# Fitting a nanobody to the edge of acylphosphatase

How does a binder grip a surface where charged and greasy side chains alternate? This site on a bacterial acylphosphatase is a strand carrying arginines, glutamates and valines, beside a helix bearing leucine and glutamines. A partner has to satisfy the strand's backbone and cover the hydrophobic patches without stranding a charge.

The target sequence: MSEPKDAPARDAGDVLVTVHGRVQGVGFRESMIAAAMALGVSGWVRNRIEGSVEAVLRGTPQARQALLRWSQRGPAAARVERVEVRPASAQESELVRDGFRRLETR

The starting nanobody: EVQLQASGGGFVQPGGSLRLSCAASGAISSINIMGWFRQAPGKEREFVSAITSGRVPIHYYADSVKGRFTISRDNSKNTVYLQMNSLRAEDTATYYCAWGSPDVGSGDYAYWGQGTQVTVSS

Here is the predicted structure of the unmutated complex.
């Protein structure tokens, strides 16, 4: 029996990331933009009304994983409790431009 | 060596819920990711959900189960759970738990449990 090959790290496409915890009002979005630019990740980040931070990450698997690891910590004032990841929808991916940008709270 | 025991499958009507468990024993100190896969007859095995070890876990979900399934773990019991809500007929499959290390070159899970059957039908 061959080994399964469908691990999350092997996705070729954009991912949606949701960061839960004390993550709003602590500079999370601004710090994430800086980290994404340093890592060569395109995408966007926004606050959600329910209190999480939500982002789409586009880039090489290695660059996306590095930013995902960063998001487990965030800026010094943040307290991240967990991170959730799924494939981005087409609508979410349509919002990606060059660079990494902040979108309005939703 | 790691041994995995999946359980919790069964028959359920659409809209119902089931909770799967995957208990691990053996040399588990090197394991960094634990996941669930499923395979329906005539289809390829597909990823369902995974959770990483560590203080701030990452929860991964396939798009087809987002919002309906929740993965969690209990480190004191070396057990991973999959809470499956709002079940649909297309969730019918044999569910397999798998444990792996992110450091493995091919990125695949090294240890697999025997499957547990989930059947969703009216």
């Amino acid at each position: 029996m061959s080994e399964p090959k469908d691990a999350p790290a092997r996705d070729a496409g954009d991912v949606l990331v949701t960061v839960h915890g004390r993550v709003q009002g602590v500079g999370f979005r601004e710090s994430m933009i800086a980290a994404a630019m340093a890592l060569g990740v395109s995408g966007w980040v926004r606050n959600r009304i329910e209190g999480s931070v939500e982002a789409v990450l586009r880039g090489t698997p290695q660059a996306r994983q590095a930013l995902l690891r960063w998001s487990q910590r965030g800026p010094a004032a943040a307290r991240v409790e967990r991170v959730e990841v799924r494939p981005a929808s087409a609508q979410e991916s349509e919002l990606v431009r060059d660079g990494f940008r902040r979108l309005e709270t939703r | 060596e790691v041994q995995l025991q999946a359980s919790g499958g069964g028959f359920v009507q659409p809209g119902g819920s089931l909770r799967l468990s995957c208990a691990a024993s053996g040399a588990i100190s090197s394991i960094n990711i634990m996941g669930w896969f499923r395979q329906a007859p005539g289809k390829e095995r597909e990823f369902v959900s995974a959770i990483t070890s560590g203080r701030v876990p990452i929860h991964y979900y396939a798009d087809s189960v987002k919002g309906r399934f929740t993965i969690s773990r209990d480190n004191s019991k070396n057990t991973v759970y999959l809470q499956m809500n709002s079940l649909r007929a297309e969730d019918t499959a044999t569910y397999y738990c798998a444990w792996g290390s992110p450091d493995v070159g091919s990125g695949d899970y090294a240890y697999w449990g025997q499957g547990t059957q989930v059947t969703v039908s009216s």

Nothing here is measured: every structure and every effect on binding is a model's prediction. Residues are numbered sequentially along each chain, not by an antibody scheme.

At the start, the nanobody's CDR2 loop and adjoining framework pair backbone to backbone with the target's Val83 and Val85. All edits are to the nanobody, and each variant is compared with the reference, the best design so far.

## 1. Should alanine in place of Ser53 and threonine in place of Val104 weaken binding?

Yes, weaker binding is predicted, so the starting design remains the reference. Neither position, in CDR2 and CDR3 respectively, holds a steady contact before or after. The nanobody's Pro57 even gains packing against the target's Arg82, so the contacts leave the loss unexplained.

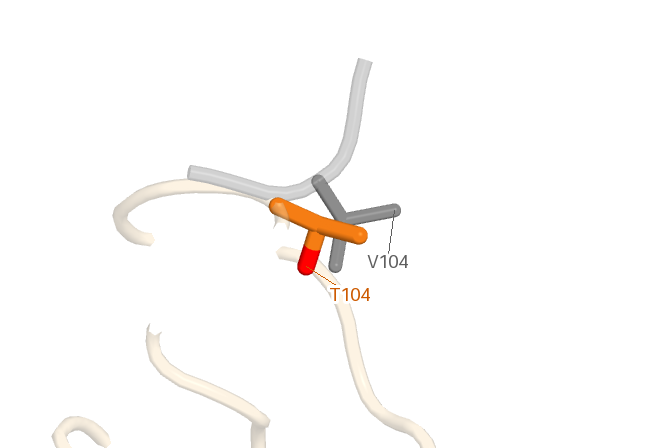
Threonine in place of Val104, with the old side chain gray, the new one orange, and no target residue (blue in the close-ups) near enough to draw. Throughout, dashed lines are the polar contacts of just the one model drawn; the description keeps to bonds found in a majority of the models.

## 2. What is the effect of alanine in place of Asn32, glycine in place of Ile33 and leucine in place of His59?

Positive, by prediction, and this variant becomes the reference. The CDR1 positions, 32 and 33, make no steady contact either way. In CDR2, leucine keeps histidine's backbone hydrogen bonds to the target's Val83 and Val85 and its packing on Arg82 and Glu84. The pose shifts, and the nanobody's Pro57 settles against that arginine. Leucine may suit the hydrocarbon stems of these charged residues, but no single edit can take the credit.

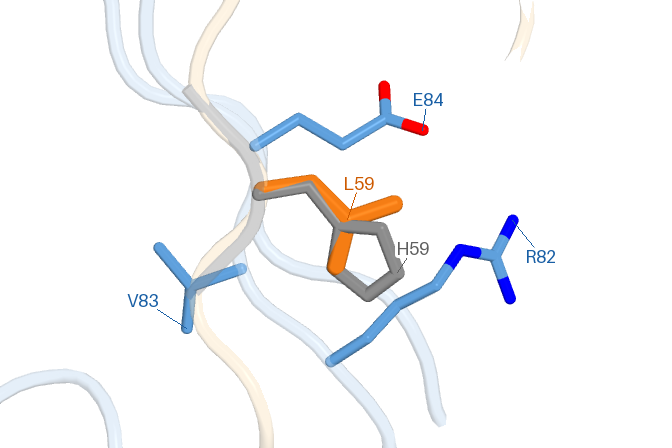
Leucine in place of His59, beside the target's Arg82, Val83 and Glu84.

## 3. Is affinity gained or lost with leucine in place of Pro57, phenylalanine in place of Leu59 and histidine in place of Asp103?

Predicted affinity is lost. Phenylalanine preserves the contacts at 59, and His103 in CDR3 packs on the target's Gln65, which aspartate only grazed. Leu57, however, keeps its backbone bond to the target's Val83 while losing Arg82. Giving up proline's rigid ring may outweigh the new contacts in the shifted pose.

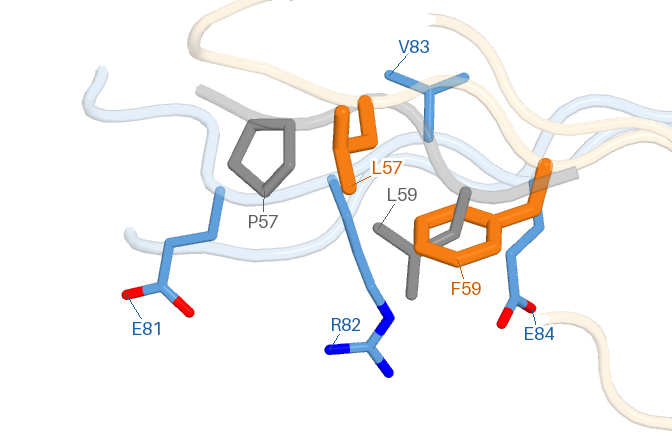
Phenylalanine in place of Leu59 and leucine in place of Pro57, along the target's Glu81 to Glu84.

## 4. How does glutamate in place of Val104 change affinity?

The model lowers it. In the reference, this CDR3 valine packs on the target's Val15, whereas glutamate finds no steady partner and the pose moves. A carboxylate is probably a poor match for that hydrophobic spot.

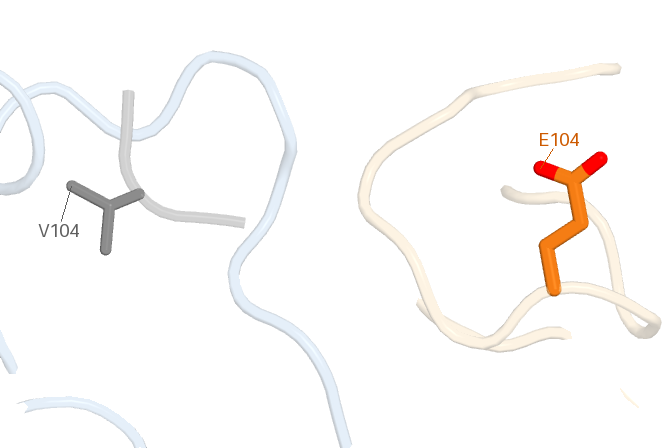
Glutamate in place of Val104, with the old binder laid onto the new pose and no target residue near enough to draw.

## 5. What would you expect from threonine in place of Ser101?

Expect stronger binding, the model says, making this the new reference. Neither residue steadily touches the target, yet the pose shifts. Threonine's extra methyl might influence the shape of CDR3, though the contacts offer no explanation.

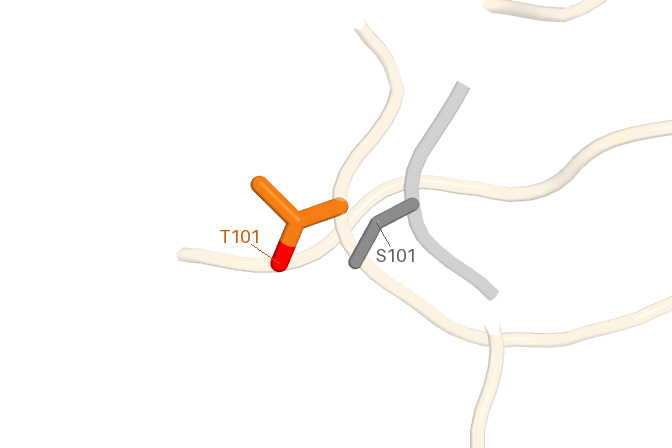
Threonine in place of Ser101, with no target residue near enough to draw.

## 6. Should isoleucine in place of Leu59 and asparagine in place of Ser106 weaken binding?

No, better binding is predicted, and both edits carry forward into the reference. Isoleucine retains the backbone bonds to the target's Val83 and Val85 and the packing on Glu84, while its neighbour Ile58 gains contact with the target's Leu68. Position 106, in CDR3, has no steady contact before or after. Beta-branched residues favor strands, which could help at 59, but either edit may be responsible.

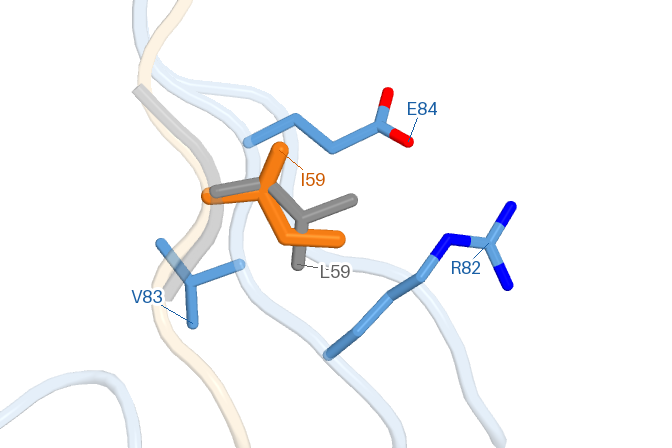
Isoleucine in place of Leu59, beside the target's Arg82, Val83 and Glu84.

## 7. What is the effect of isoleucine in place of Val56 and threonine in place of Val104?

Negative, as modelled. Ile56 in CDR2 still holds the target's Gln72 and Val80 but loses Arg82. Val104 by now packs on the target's Pro61 and Arg64, with a backbone bond to Gln65. Threonine keeps that bond, but trades the packing for contact with Val15 and a hydrogen bond to Arg64. The pose shifts and the nanobody's Asp103 leaves the target's Gln65, so the new bond seemingly fails to repay the lost packing.

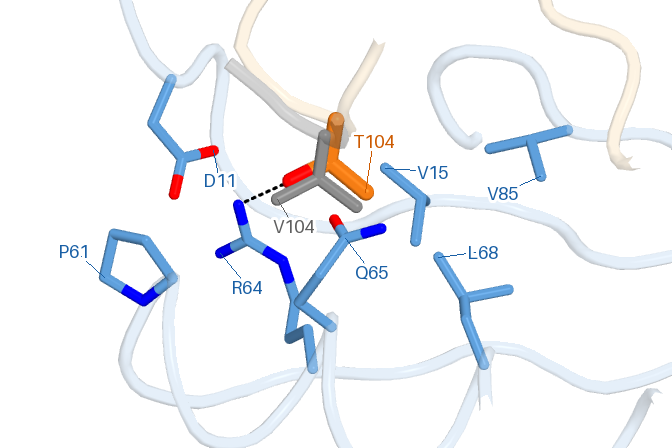
Threonine in place of Val104, among target residues including Val15, Pro61, Arg64 and Gln65.

## 8. Is affinity gained or lost with asparagine in place of Val104?

A great deal is lost in the prediction. Asparagine gives up valine's hold on the target's helix and merely brushes Val15 and Val85. As the pose shifts, the nanobody's Ile58 loses the target's Val83, and its Tyr60 and Asp103 both lose Gln65. A small hydrophobic residue here appears to steady the wider interface.

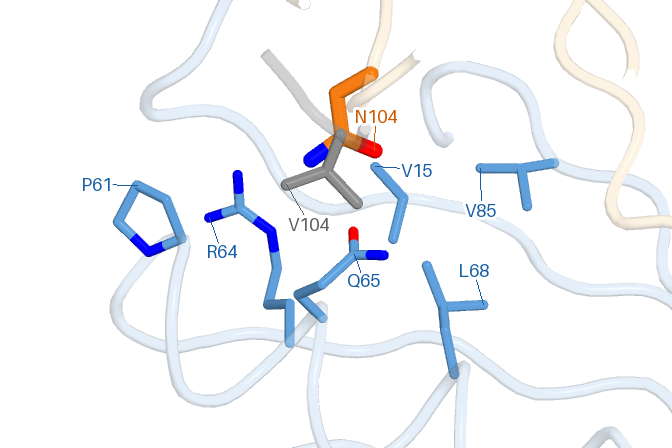
Asparagine in place of Val104, near the target's Val15, Pro61, Arg64, Gln65 and Val85.

## 9. How do lysine in place of Ile58, arginine in place of Ile59 and asparagine in place of Asp103 change affinity?

Predicted affinity falls sharply, and the model cannot place the nanobody with confidence. In the reference, Ile58 nestles against the target's Leu68, Gln72 and Val83, Ile59 pairs with the strand, and Asp103 rests on Gln65. Positive charges on a partly greasy surface near the target's Arg82 are plausible culprits, though none is tested alone.

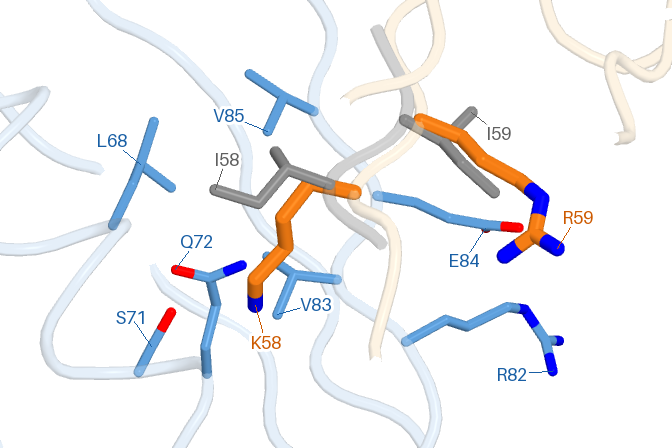
Lysine in place of Ile58 and arginine in place of Ile59, laid onto the earlier pose near the target's Leu68, Gln72 and Arg82 to Val85.

## 10. What would you expect from lysine in place of Pro57, leucine in place of Ile58 and aspartate in place of Asn106?

Expect far weaker binding, with no reliable pose computed. Lysine would put a positive charge where proline packs on the target's Arg82, and leucine would reshape the fit against Leu68 and Val83. Asn106 has no steady contact to lose. Without a pose, these explanations remain guesses.

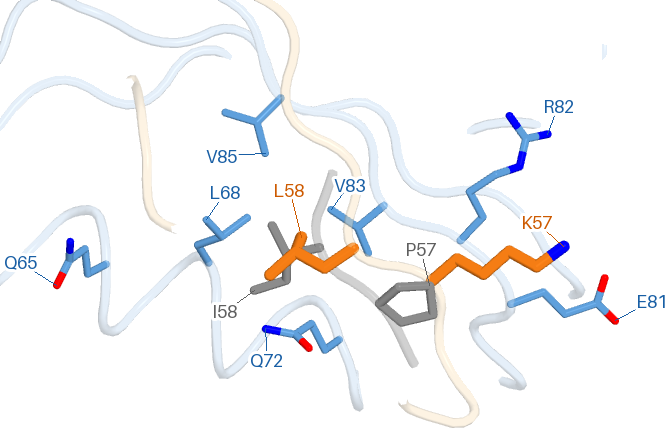
Leucine in place of Ile58 and lysine in place of Pro57, near the target's Leu68, Gln72, Arg82 and Val83.

## 11. Should glycine in place of Asn106 weaken binding?

Yes, weaker binding is anticipated, although neither residue steadily touches the target. The pose shifts: the nanobody's Val104 picks up the target's Val15, but Ile58 loses the target's Val83, and Tyr60 and Asp103 let go of its Gln65. Glycine may leave CDR3 too flexible.

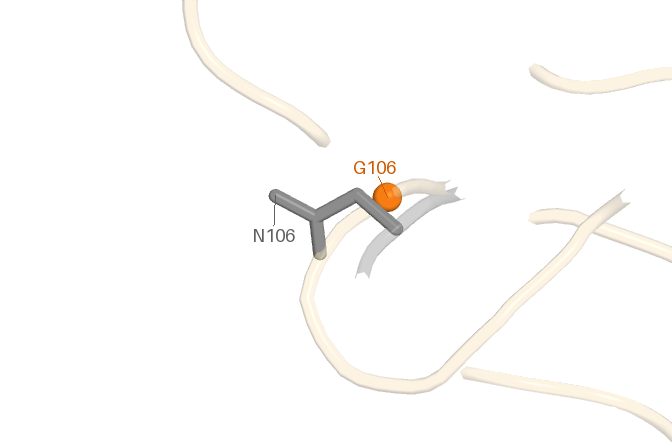
Glycine in place of Asn106, with the old binder laid onto the new pose and no target residue near enough to draw.

## 12. What is the effect of leucine in place of Val56, arginine in place of Pro102 and asparagine in place of Gly105?

Strongly negative in the model, which settles on no trustworthy pose. Val56 ordinarily fits among the target's Gln72, Val80 and Arg82, while Pro102 grazes Gln65 and Gly105 has no steady partner. Replacing both a proline and a glycine could distort CDR3, but the edits cannot be separated.

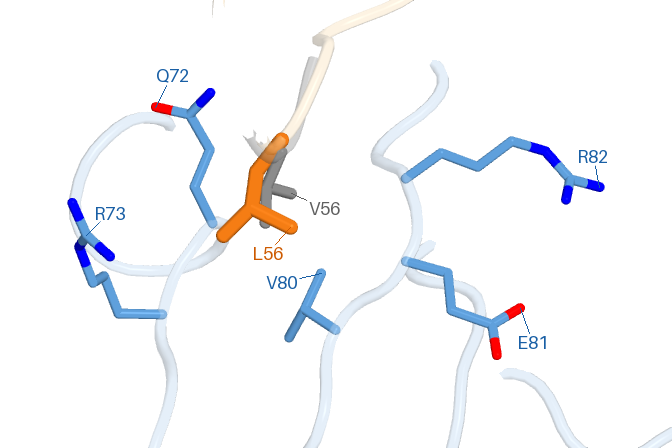
Leucine in place of Val56, near the target's Gln72, Arg73, Val80, Glu81 and Arg82.

## 13. Is affinity gained or lost with glutamate in place of Pro102, asparagine in place of Gly105 and lysine in place of Asn106?

Predicted affinity drops steeply. Glu102 loses proline's light touch on the target's Gln65. Previously free positions now reach the target's Arg10, with Asn105 making a backbone bond and Lys106 brushing it. Meanwhile, the nanobody's Ile58 loses the target's Leu68 and Val83, and Tyr60 loses its bond to Gln65. The shifted pose seems to swap central contacts for peripheral ones.

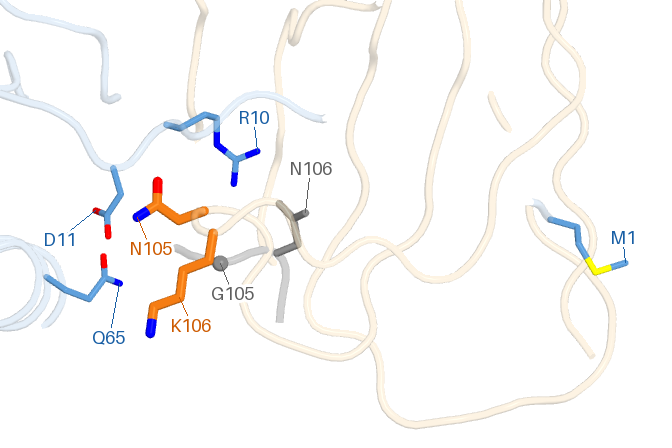
Asparagine in place of Gly105 and lysine in place of Asn106, near the target's Met1, Arg10, Asp11 and Gln65.

## 14. How do arginine in place of Pro57, methionine in place of Ile59 and alanine in place of Gly105 change affinity?

They are predicted to lower it. The backbone bonds at 57 and 59 survive, but Arg57 and the nanobody's Val56 both lose the target's Arg82, perhaps through charge repulsion. Methionine packs on that arginine instead of Glu84, and Ala105 just reaches the target's Arg10. Intact strand pairing is apparently not enough.

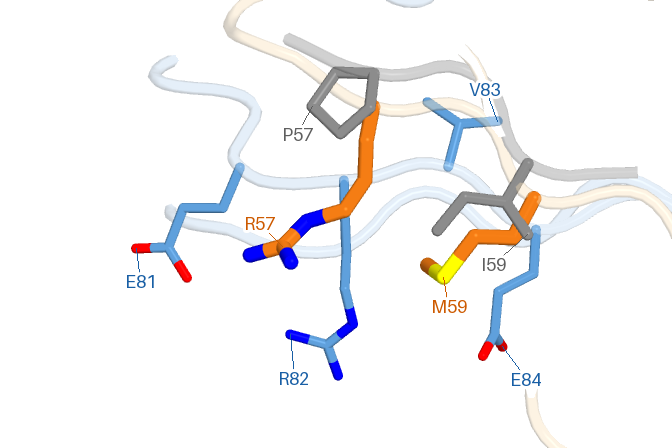
Methionine in place of Ile59 and arginine in place of Pro57, along the target's Glu81 to Glu84.

## 15. What would you expect from valine in place of Ile59 and threonine in place of Gly105?

Expect much weaker binding, according to the model. Valine reproduces isoleucine's contacts, while Thr105 newly skims the target's Ala7, Pro8 and Gln65. The pose shifts, parting the nanobody's Ile58 from the target's Leu68, and its Tyr60 and Asp103 from Gln65. Suspicion falls on added bulk at 105, though valine is not cleared.

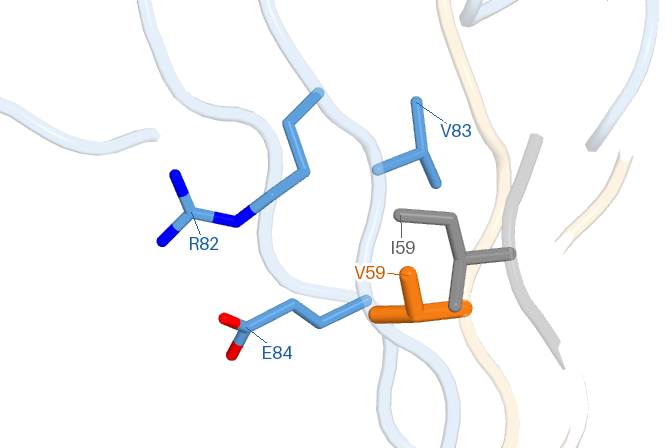
Valine in place of Ile59, beside the target's Arg82, Val83 and Glu84.

## 16. Should valine in place of Ile58 weaken binding?

Yes, the model anticipates weaker binding. The shorter side chain still meets the target's Leu68 and Gln72 but no longer reaches Val83. Farther along, the nanobody's Tyr60, Tyr61 and Asp63 lose their respective holds on the target's Gln65, Val85 and Pro87, although Val104 gains the target's Val15. Isoleucine's extra carbon seems to help seat the whole strand.

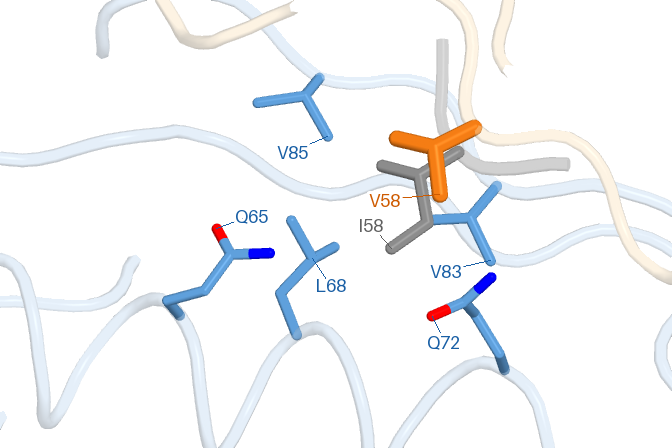
Valine in place of Ile58, among the target's Gln65, Leu68, Gln72, Val83 and Val85.

## What this target wants

The best design is variant 6, which has a confidently modelled interface and is predicted to bind far better than the start. It carries Ala32, Gly33, Ile59, Thr101 and Asn106.

Its sequence: EVQLQASGGGFVQPGGSLRLSCAASGAISSIAGMGWFRQAPGKEREFVSAITSGRVPIIYYADSVKGRFTISRDNSKNTVYLQMNSLRAEDTATYYCAWGTPDVGNGDYAYWGQGTQVTVSS

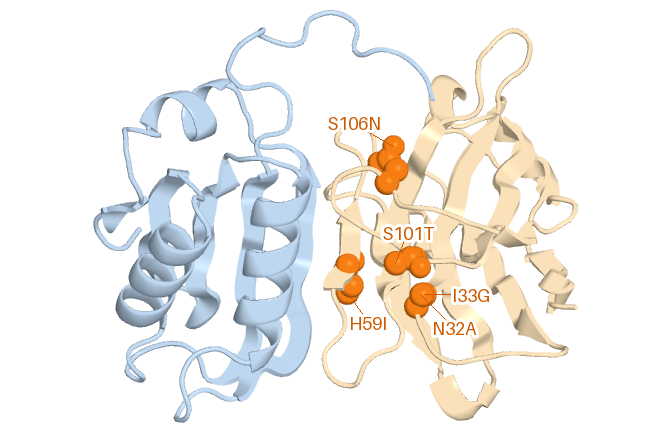
The final complex, with the target pale blue, the binder pale orange and the side chains that differ from the start as orange spheres.

The predictions favor a binder that extends the target's strand, with the backbones of Pro57, Ile59 and Tyr61 bonding to the target's Val83 and Val85. Compact hydrophobic side chains complete the fit: Val56 and Pro57 against the target's Arg82, Ile59 against its Glu84, and a full-length isoleucine at 58 spanning its Leu68, Gln72 and Val83.

On the helix, they favor the nonpolar Val104 against the target's Pro61 and Arg64, with the nanobody's Tyr60 and Asp103 engaging Gln65. Thr101 and Asn106 are worth keeping too, though they appear to act indirectly.

The predictions argue against polar or charged residues at 104, a shorter side chain at 58 and glycine at 106. Positive charges at 57 to 59 and replacements for Pro57, Pro102 or Gly105 also fare poorly, but these are tested only alongside other edits, so that advice is less certain.